# Nanobody design against an archaeal Nudix hydrolase domain-containing protein

Target: MEEMLDVVNENDEVLRQASRKEAEAKGLLYRASHVFVFFDGRIIVEKRSQEKSKRPGHYSIVGETVQAGENFEHAARRGVHEETGLMAENLRLLRKIIIHDEKEKDNMVSSVFMCQGTGTIKKQDSEVEEILFMGEKEIEEFIKKEKKITPAFIAAFNVYKEAKND

Starting nanobody, numbered sequentially: QVQLVESGGGLVQAGGSLRLSCGASGTGINVNQMGWYRQASGKQRELVASILRSGFATYADSVKGRFTISRDNAKNTVYLQMNSLKPEDTAVYYCKAYATPSRIVSGYWGQGTQVTVSS

The predicted pose of the binder on its target:
Amino acid sequence: MEEMLDVVNENDEVLRQASRKEAEAKGLLYRASHVFVFFDGRIIVEKRSQEKSKRPGHYSIVGETVQAGENFEHAARRGVHEETGLMAENLRLLRKIIIHDEKEKDNMVSSVFMCQGTGTIKKQDSEVEEILFMGEKEIEEFIKKEKKITPAFIAAFNVYKEAKND
Amino acid sequence: QVQLVESGGGLVQAGGSLRLSCGASGTGINVNQMGWYRQASGKQRELVASILRSGFATYADSVKGRFTISRDNAKNTVYLQMNSLKPEDTAVYYCKAYATPSRIVSGYWGQGTQVTVSS
Repeated sequence: MEEMLDVVNENDEVLRQASRKEAEAKGLLYRASHVFVFFDGRIIVEKRSQEKSKRPGHYSIVGETVQAGENFEHAARRGVHEETGLMAENLRLLRKIIIHDEKEKDNMVSSVFMCQGTGTIKKQDSEVEEILFMGEKEIEEFIKKEKKITPAFIAAFNVYKEAKND
Repeated sequence: QVQLVESGGGLVQAGGSLRLSCGASGTGINVNQMGWYRQASGKQRELVASILRSGFATYADSVKGRFTISRDNAKNTVYLQMNSLKPEDTAVYYCKAYATPSRIVSGYWGQGTQVTVSS
């Protein structure tokens, strides 16, 4: 059974549904959630599995495609659990943004969240090659020097820094 | 079960150098991120330096330019070269490692090693 997504316009209005394969092939704008998961006082940063079709081996925060009929918050909680084994507590929306990845033709309306991750970390090997723990200053330095950073990570981190200053 | 064994602490005069080592051991472990923390008497434990498996390193502002963290991935060992030591560097230094003896990712601490810098 192929995963179905909601295709949206830039105002986050649902236009129709499409399969994940169609959305990827045509670069359709779909919904995603990205989550700054705090564990042990630090943010979880993931190295994407080499098996990922887009941006393999790149570093990002927890990210999850929103399925057709799913809301952003449910996708965020599901993504945290599926990728790390943690439960998302105190999930808070920071901002909704549009992310364009020109190299991958990957376009999304993303809701950026933060939460406390609780439980025991269990890595999902098919999705995640490595789980890392970074503070905000470490992420700033890492993004400046590491070449394999997803555009979503950069955009979401800018949201995080702006929201923290509020 | 993952075990961290620290060595290299001691007494040194200001301006001197020390090199700390910490080896991680355990059957089937995959050691990811490693780092050094320190705790001076009456103070909170603080991050001194951390290092990823790739070799990417991050330092506390108070030690930049004086301390160098490095690792030997084959030996699951992390090092802290401490140069131009100051009395303010006096603390118990703790090794920390994140490791996956299975798919479960856990953080582990060493027992600590005392560094004392005399004026």

All structures and binding effects here are computed, and only experiments could confirm them.

## 1. N32E and Y98F

With N32E in CDR1 and Y98F in CDR3, computed binding drops sharply, and no reliable pose emerges. The first swap puts an acid where N32 grazed target E130 and I131. The second removes the hydroxyl of Y98, which hydrogen-bonded to target D40 while its ring lay against F133. Either could be responsible.

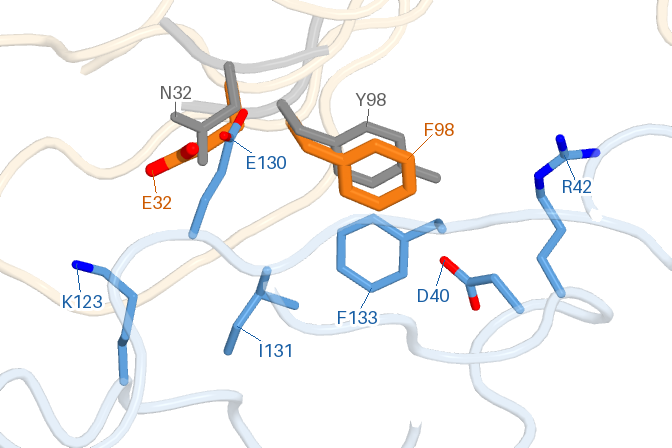
N32E and Y98F near target D40, E130, I131 and F133, with old side chains gray, new ones orange and target residues blue. These views use one predicted model apiece and draw its polar contacts as dashes; the discussion ignores those that don't recur across predictions.

## 2. N32Y and R103Q

Pairing N32Y with R103Q in CDR3 gives a mutant predicted to bind far more weakly. R103 rested against target K122 and D125 and made a backbone hydrogen bond with K123. Glutamine removes the like charge beside K122, while tyrosine adds bulk at 32. Without a dependable pose, their effects cannot be separated.

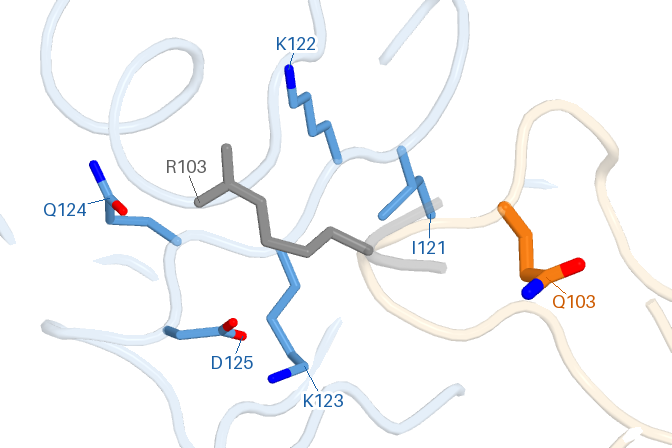
R103Q overlaid on the starting pose, beside target K122, K123 and D125.

## 3. Y98N

Y98N alone lowers computed binding. Asparagine still touches target F133, but the hydrogen bond to D40 disappears, as does binder K96's salt bridge to D40. These losses apparently outweigh binder N32's new contacts with target I131 and L132.

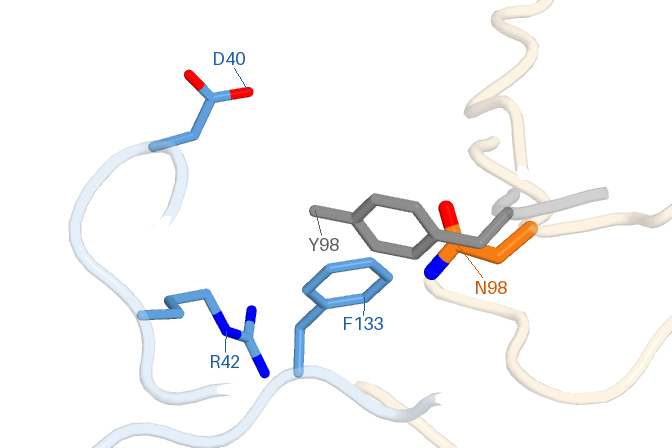
Y98N with target D40, R42 and F133.

## 4. Y98S and R103W

The Y98S and R103W mutant is predicted to bind much more weakly and has no trustworthy pose. Serine is probably too short to serve both target D40 and F133, and tryptophan brings a large ring beside target K122. Neither swap is tested alone.

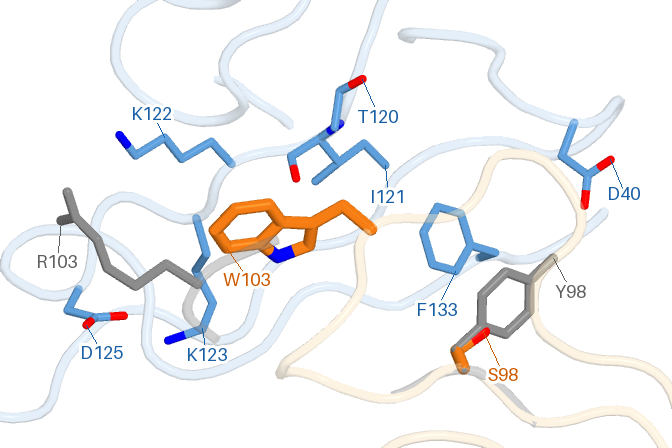
Y98S and R103W overlaid on the starting pose, near target D40, K122 and F133.

## 5. L52W

Computed binding goes down with L52W in CDR2. Leucine sat against the hydrophobic target residues L132 and F142. Tryptophan keeps L132 but trades F142 for M134 and E138, suggesting that the larger ring fits this patch less well.

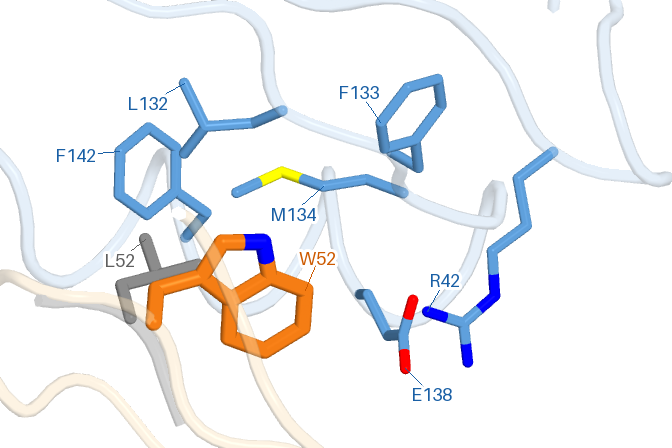
L52W among target L132, M134, E138 and F142.

## 6. I104V

I104V in CDR3 leaves predicted binding about the same. Isoleucine leaned on target T120, whereas the shorter valine only brushes T120, I121 and K122. Loosening this contact seems tolerable, but the starting design remains the current lead.

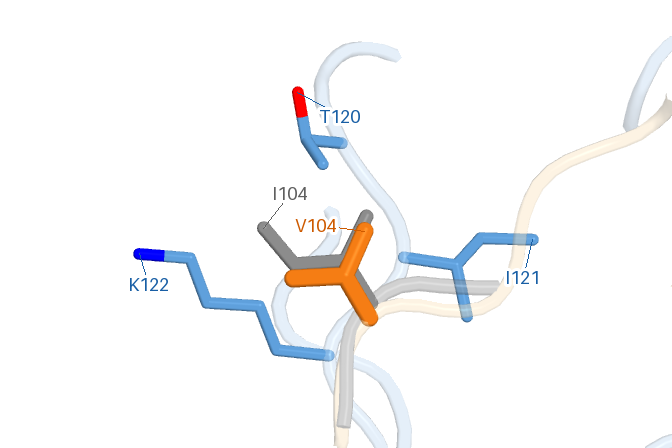
I104V beside target T120, I121 and K122.

## 7. T58S

T58S in CDR2 is predicted to bind more tightly and becomes the current lead. Both residues rest against E138 on a target helix, so the contacts do not explain the gain. Losing a methyl group may give the hydroxyl more freedom near this acidic surface.

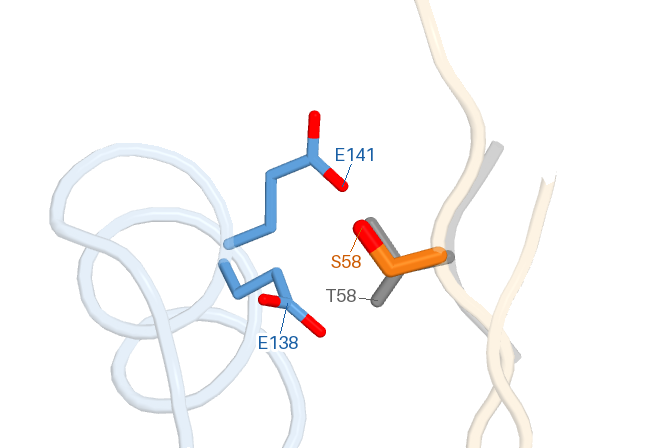
T58S next to target E138 and E141.

## 8. L52V

Computed binding is essentially unchanged by L52V, which is not kept. Valine holds target L132 but misses F142, and binder R103 loses target D125. Perhaps in compensation, binder F56 reaches target M134 and binder S58 hydrogen-bonds to E138.

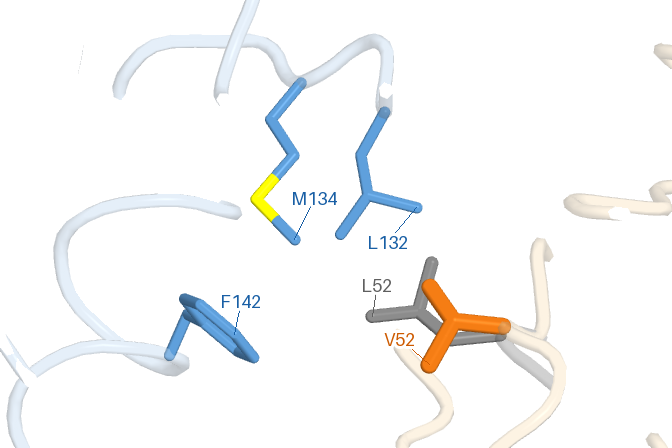
L52V with target L132, M134 and F142.

## 9. I104L

The I104L mutant is predicted to bind more weakly than the current lead. The side chain shifts from target T120 to K122, and binder R103 loses its contact with target D125. Since valine is tolerated, branching close to the backbone may matter here.

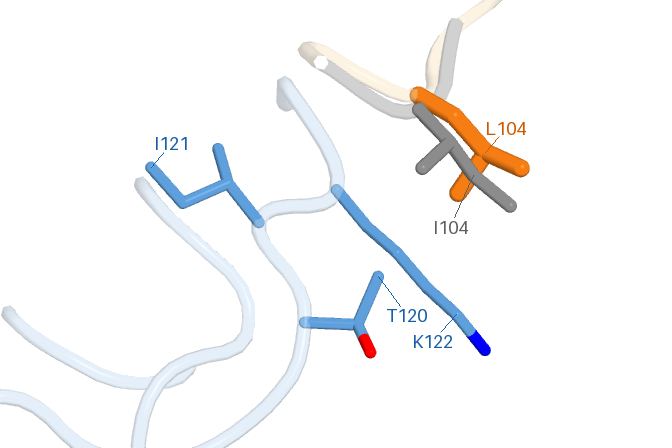
I104L alongside target T120, I121 and K122.

## 10. V105Y

Swapping in V105Y in CDR3 reduces computed binding. Tyrosine preserves valine's backbone hydrogen bond with target I121 and its packing against I121 and F133. It also reaches K123 and I131, hydrogen-bonding to the I131 backbone. These added contacts do not explain the decline, though accommodating the ring may carry a cost.

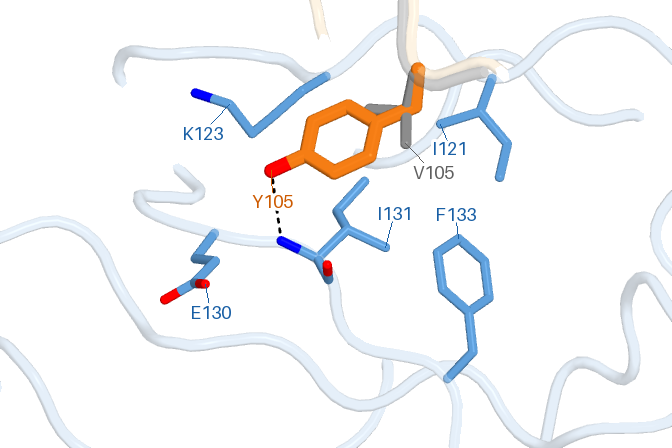
V105Y amid target I121, K123, I131 and F133.

## 11. S58R

S58R sends computed binding steeply down. Where serine touched target E138, arginine spreads across K137, E138 and E141 and forms a salt bridge with E141. Its bulk, or its charge near K137, may cost more than that bridge returns.

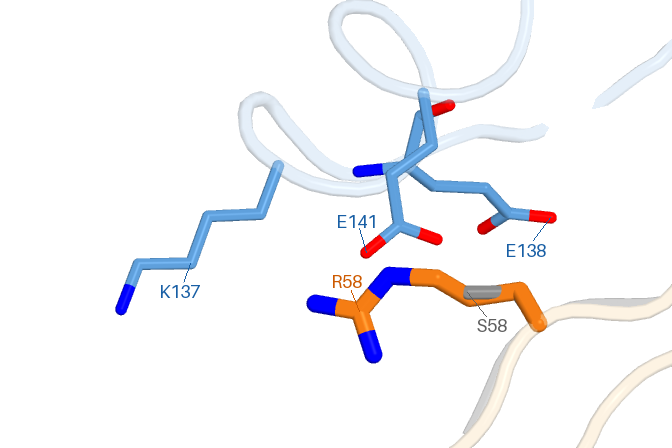
S58R with target K137, E138 and E141.

## 12. L52D

With L52D, the nanobody is predicted to bind far more weakly, and its placement becomes uncertain. Leucine covered target L132 and F142, and burying a carboxylate against those nonpolar side chains is probably unfavorable.

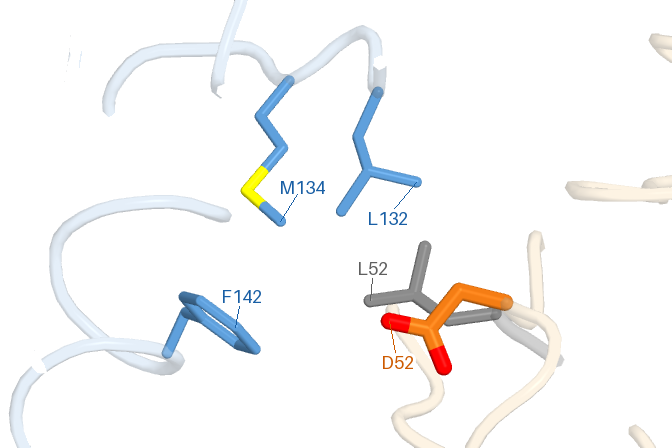
L52D overlaid on the current lead's pose, near target L132, M134 and F142.

## 13. Y98D

Computed binding falls a long way with Y98D, leaving no credible pose. In the current lead's model, Y98 lies against target F133. Aspartate gives up that aromatic packing and could also be repelled by target D40.

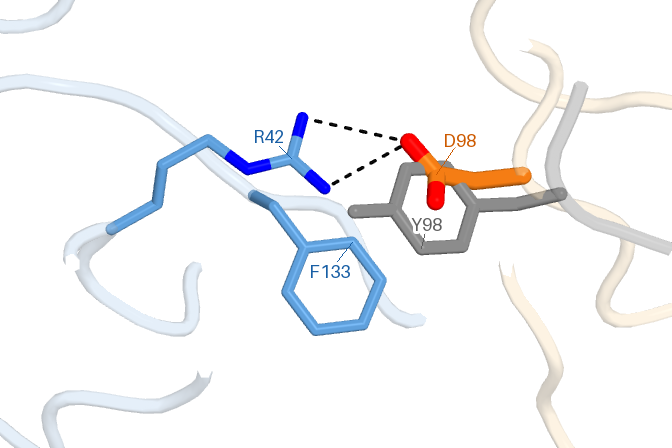
Y98D near target R42 and F133.

## 14. N32P

N32P raises computed binding, and this mutant takes over as the current lead. Asparagine's hydrogen bond to the target I131 backbone gives way to proline packing against E130. Proline restricts the backbone and may hold CDR1 in a suitable shape.

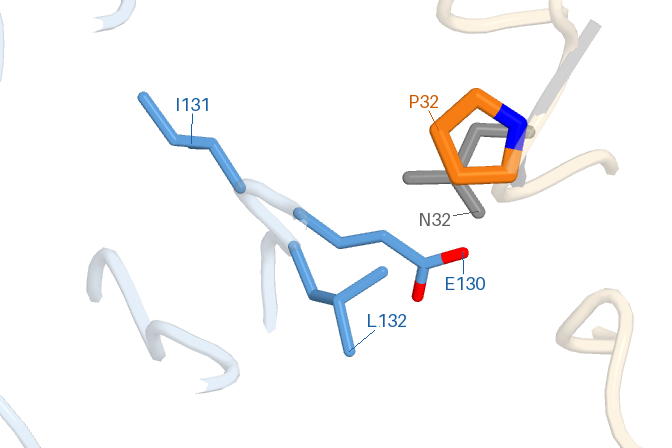
N32P beside target E130, I131 and L132.

## 15. Y98L

Y98L is predicted to bind more weakly. Leucine keeps target F133 but cannot make the hydrogen bond to D40 that tyrosine forms in the current lead. Binder V105 also moves from target F133 to I131, and binder S58 switches its hydrogen bond from E141 to E138. Hydrophobic contact alone seems insufficient at 98.

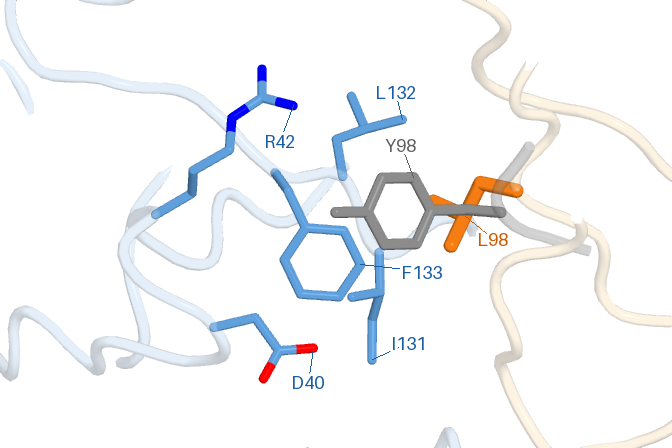
Y98L with target D40, R42 and F133.

## 16. R53K and I104A

Together, R53K in CDR2 and I104A bring computed binding down. R53's salt bridge to target E130 is lost, and lysine finds no lasting partner despite having the same charge. Alanine only skims target T120 and I121, and binder R103 loses its backbone hydrogen bond with K123. Either swap could account for the drop.

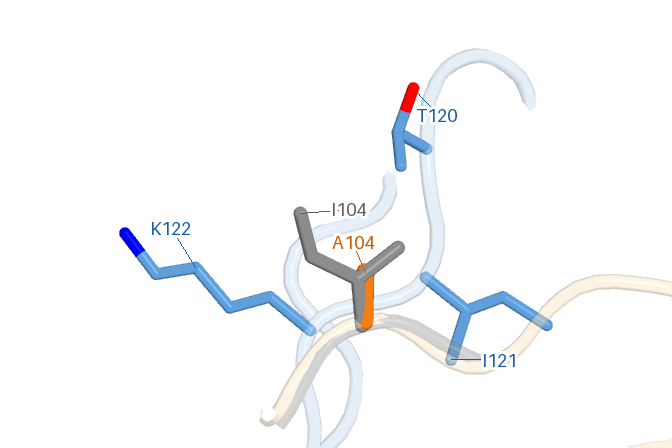
I104A near target T120, I121 and K122.

## 17. N30S and R103G

The mutant combining N30S in CDR1 with R103G is predicted to bind more tightly and becomes the current lead. Position 30 makes no persistent target contact before or after. Glycine keeps the backbone hydrogen bond with target K123 while removing the positive side chain beside K122. Relief of repulsion is plausible, but neither swap is isolated, and R103Q and R103W also remove that charge in pairs that fare poorly.

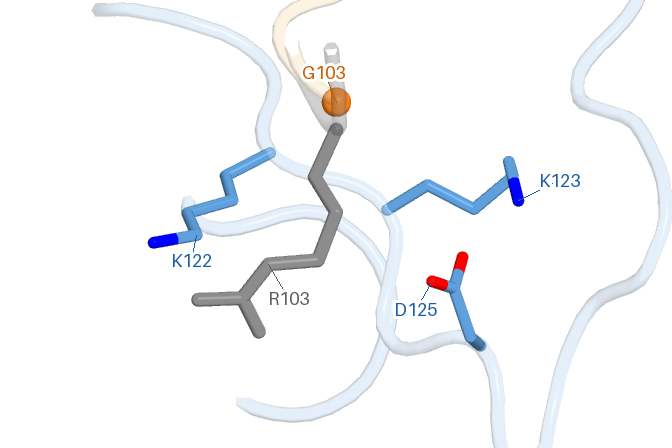
R103G beside target K122, K123 and D125.

## The final design

The best design carries N30S, N32P, T58S and R103G. It is predicted to bind far more tightly than the starting nanobody, with a confidently modelled interface.

Final sequence: QVQLVESGGGLVQAGGSLRLSCGASGTGISVPQMGWYRQASGKQRELVASILRSGFASYADSVKGRFTISRDNAKNTVYLQMNSLKPEDTAVYYCKAYATPSGIVSGYWGQGTQVTVSS

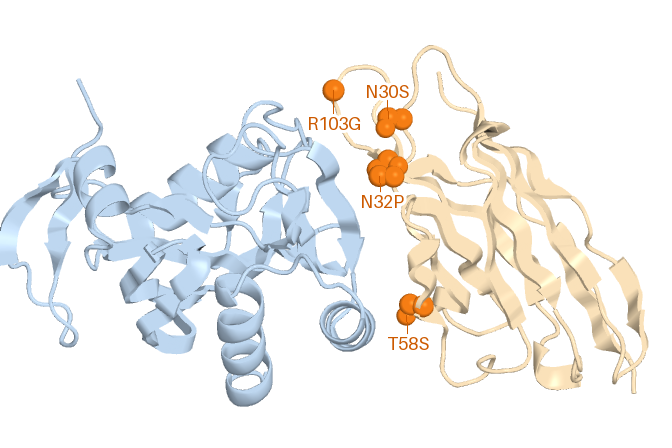
The final complex, with the target pale blue, the binder pale orange and side chains that differ from the start as orange spheres.

## What this target wants

The predictions favor a binder that covers the target strand from E130 to F133. Tyrosine at 98 can both pack against F133 and hydrogen-bond to D40, supported by binder K96's salt bridge to D40 and binder Q33's hydrogen bond to the F133 backbone. Near E130, the favored binder residues are proline at 32 and arginine at 53. Position 52 suits leucine or valine against target L132.

Along the target helix, serine is favored at 58, beside E138 and E141. The binder's unvaried residues also engage this face: S50 hydrogen-bonds to E138, F56 lies across E141, F142 and K145, and D61 and K64 form salt bridges with K137 and E141, respectively.

CDR3 meets target I121 and K123 through backbone hydrogen bonds. Here the models favor valine at 105, isoleucine or valine at 104, and glycine at 103, tested only together with N30S.

The predictions argue against replacing Y98, placing an acid or tryptophan at 52, using leucine at 104, or enlarging 58 to arginine or 105 to tyrosine, even when the larger side chain adds contacts.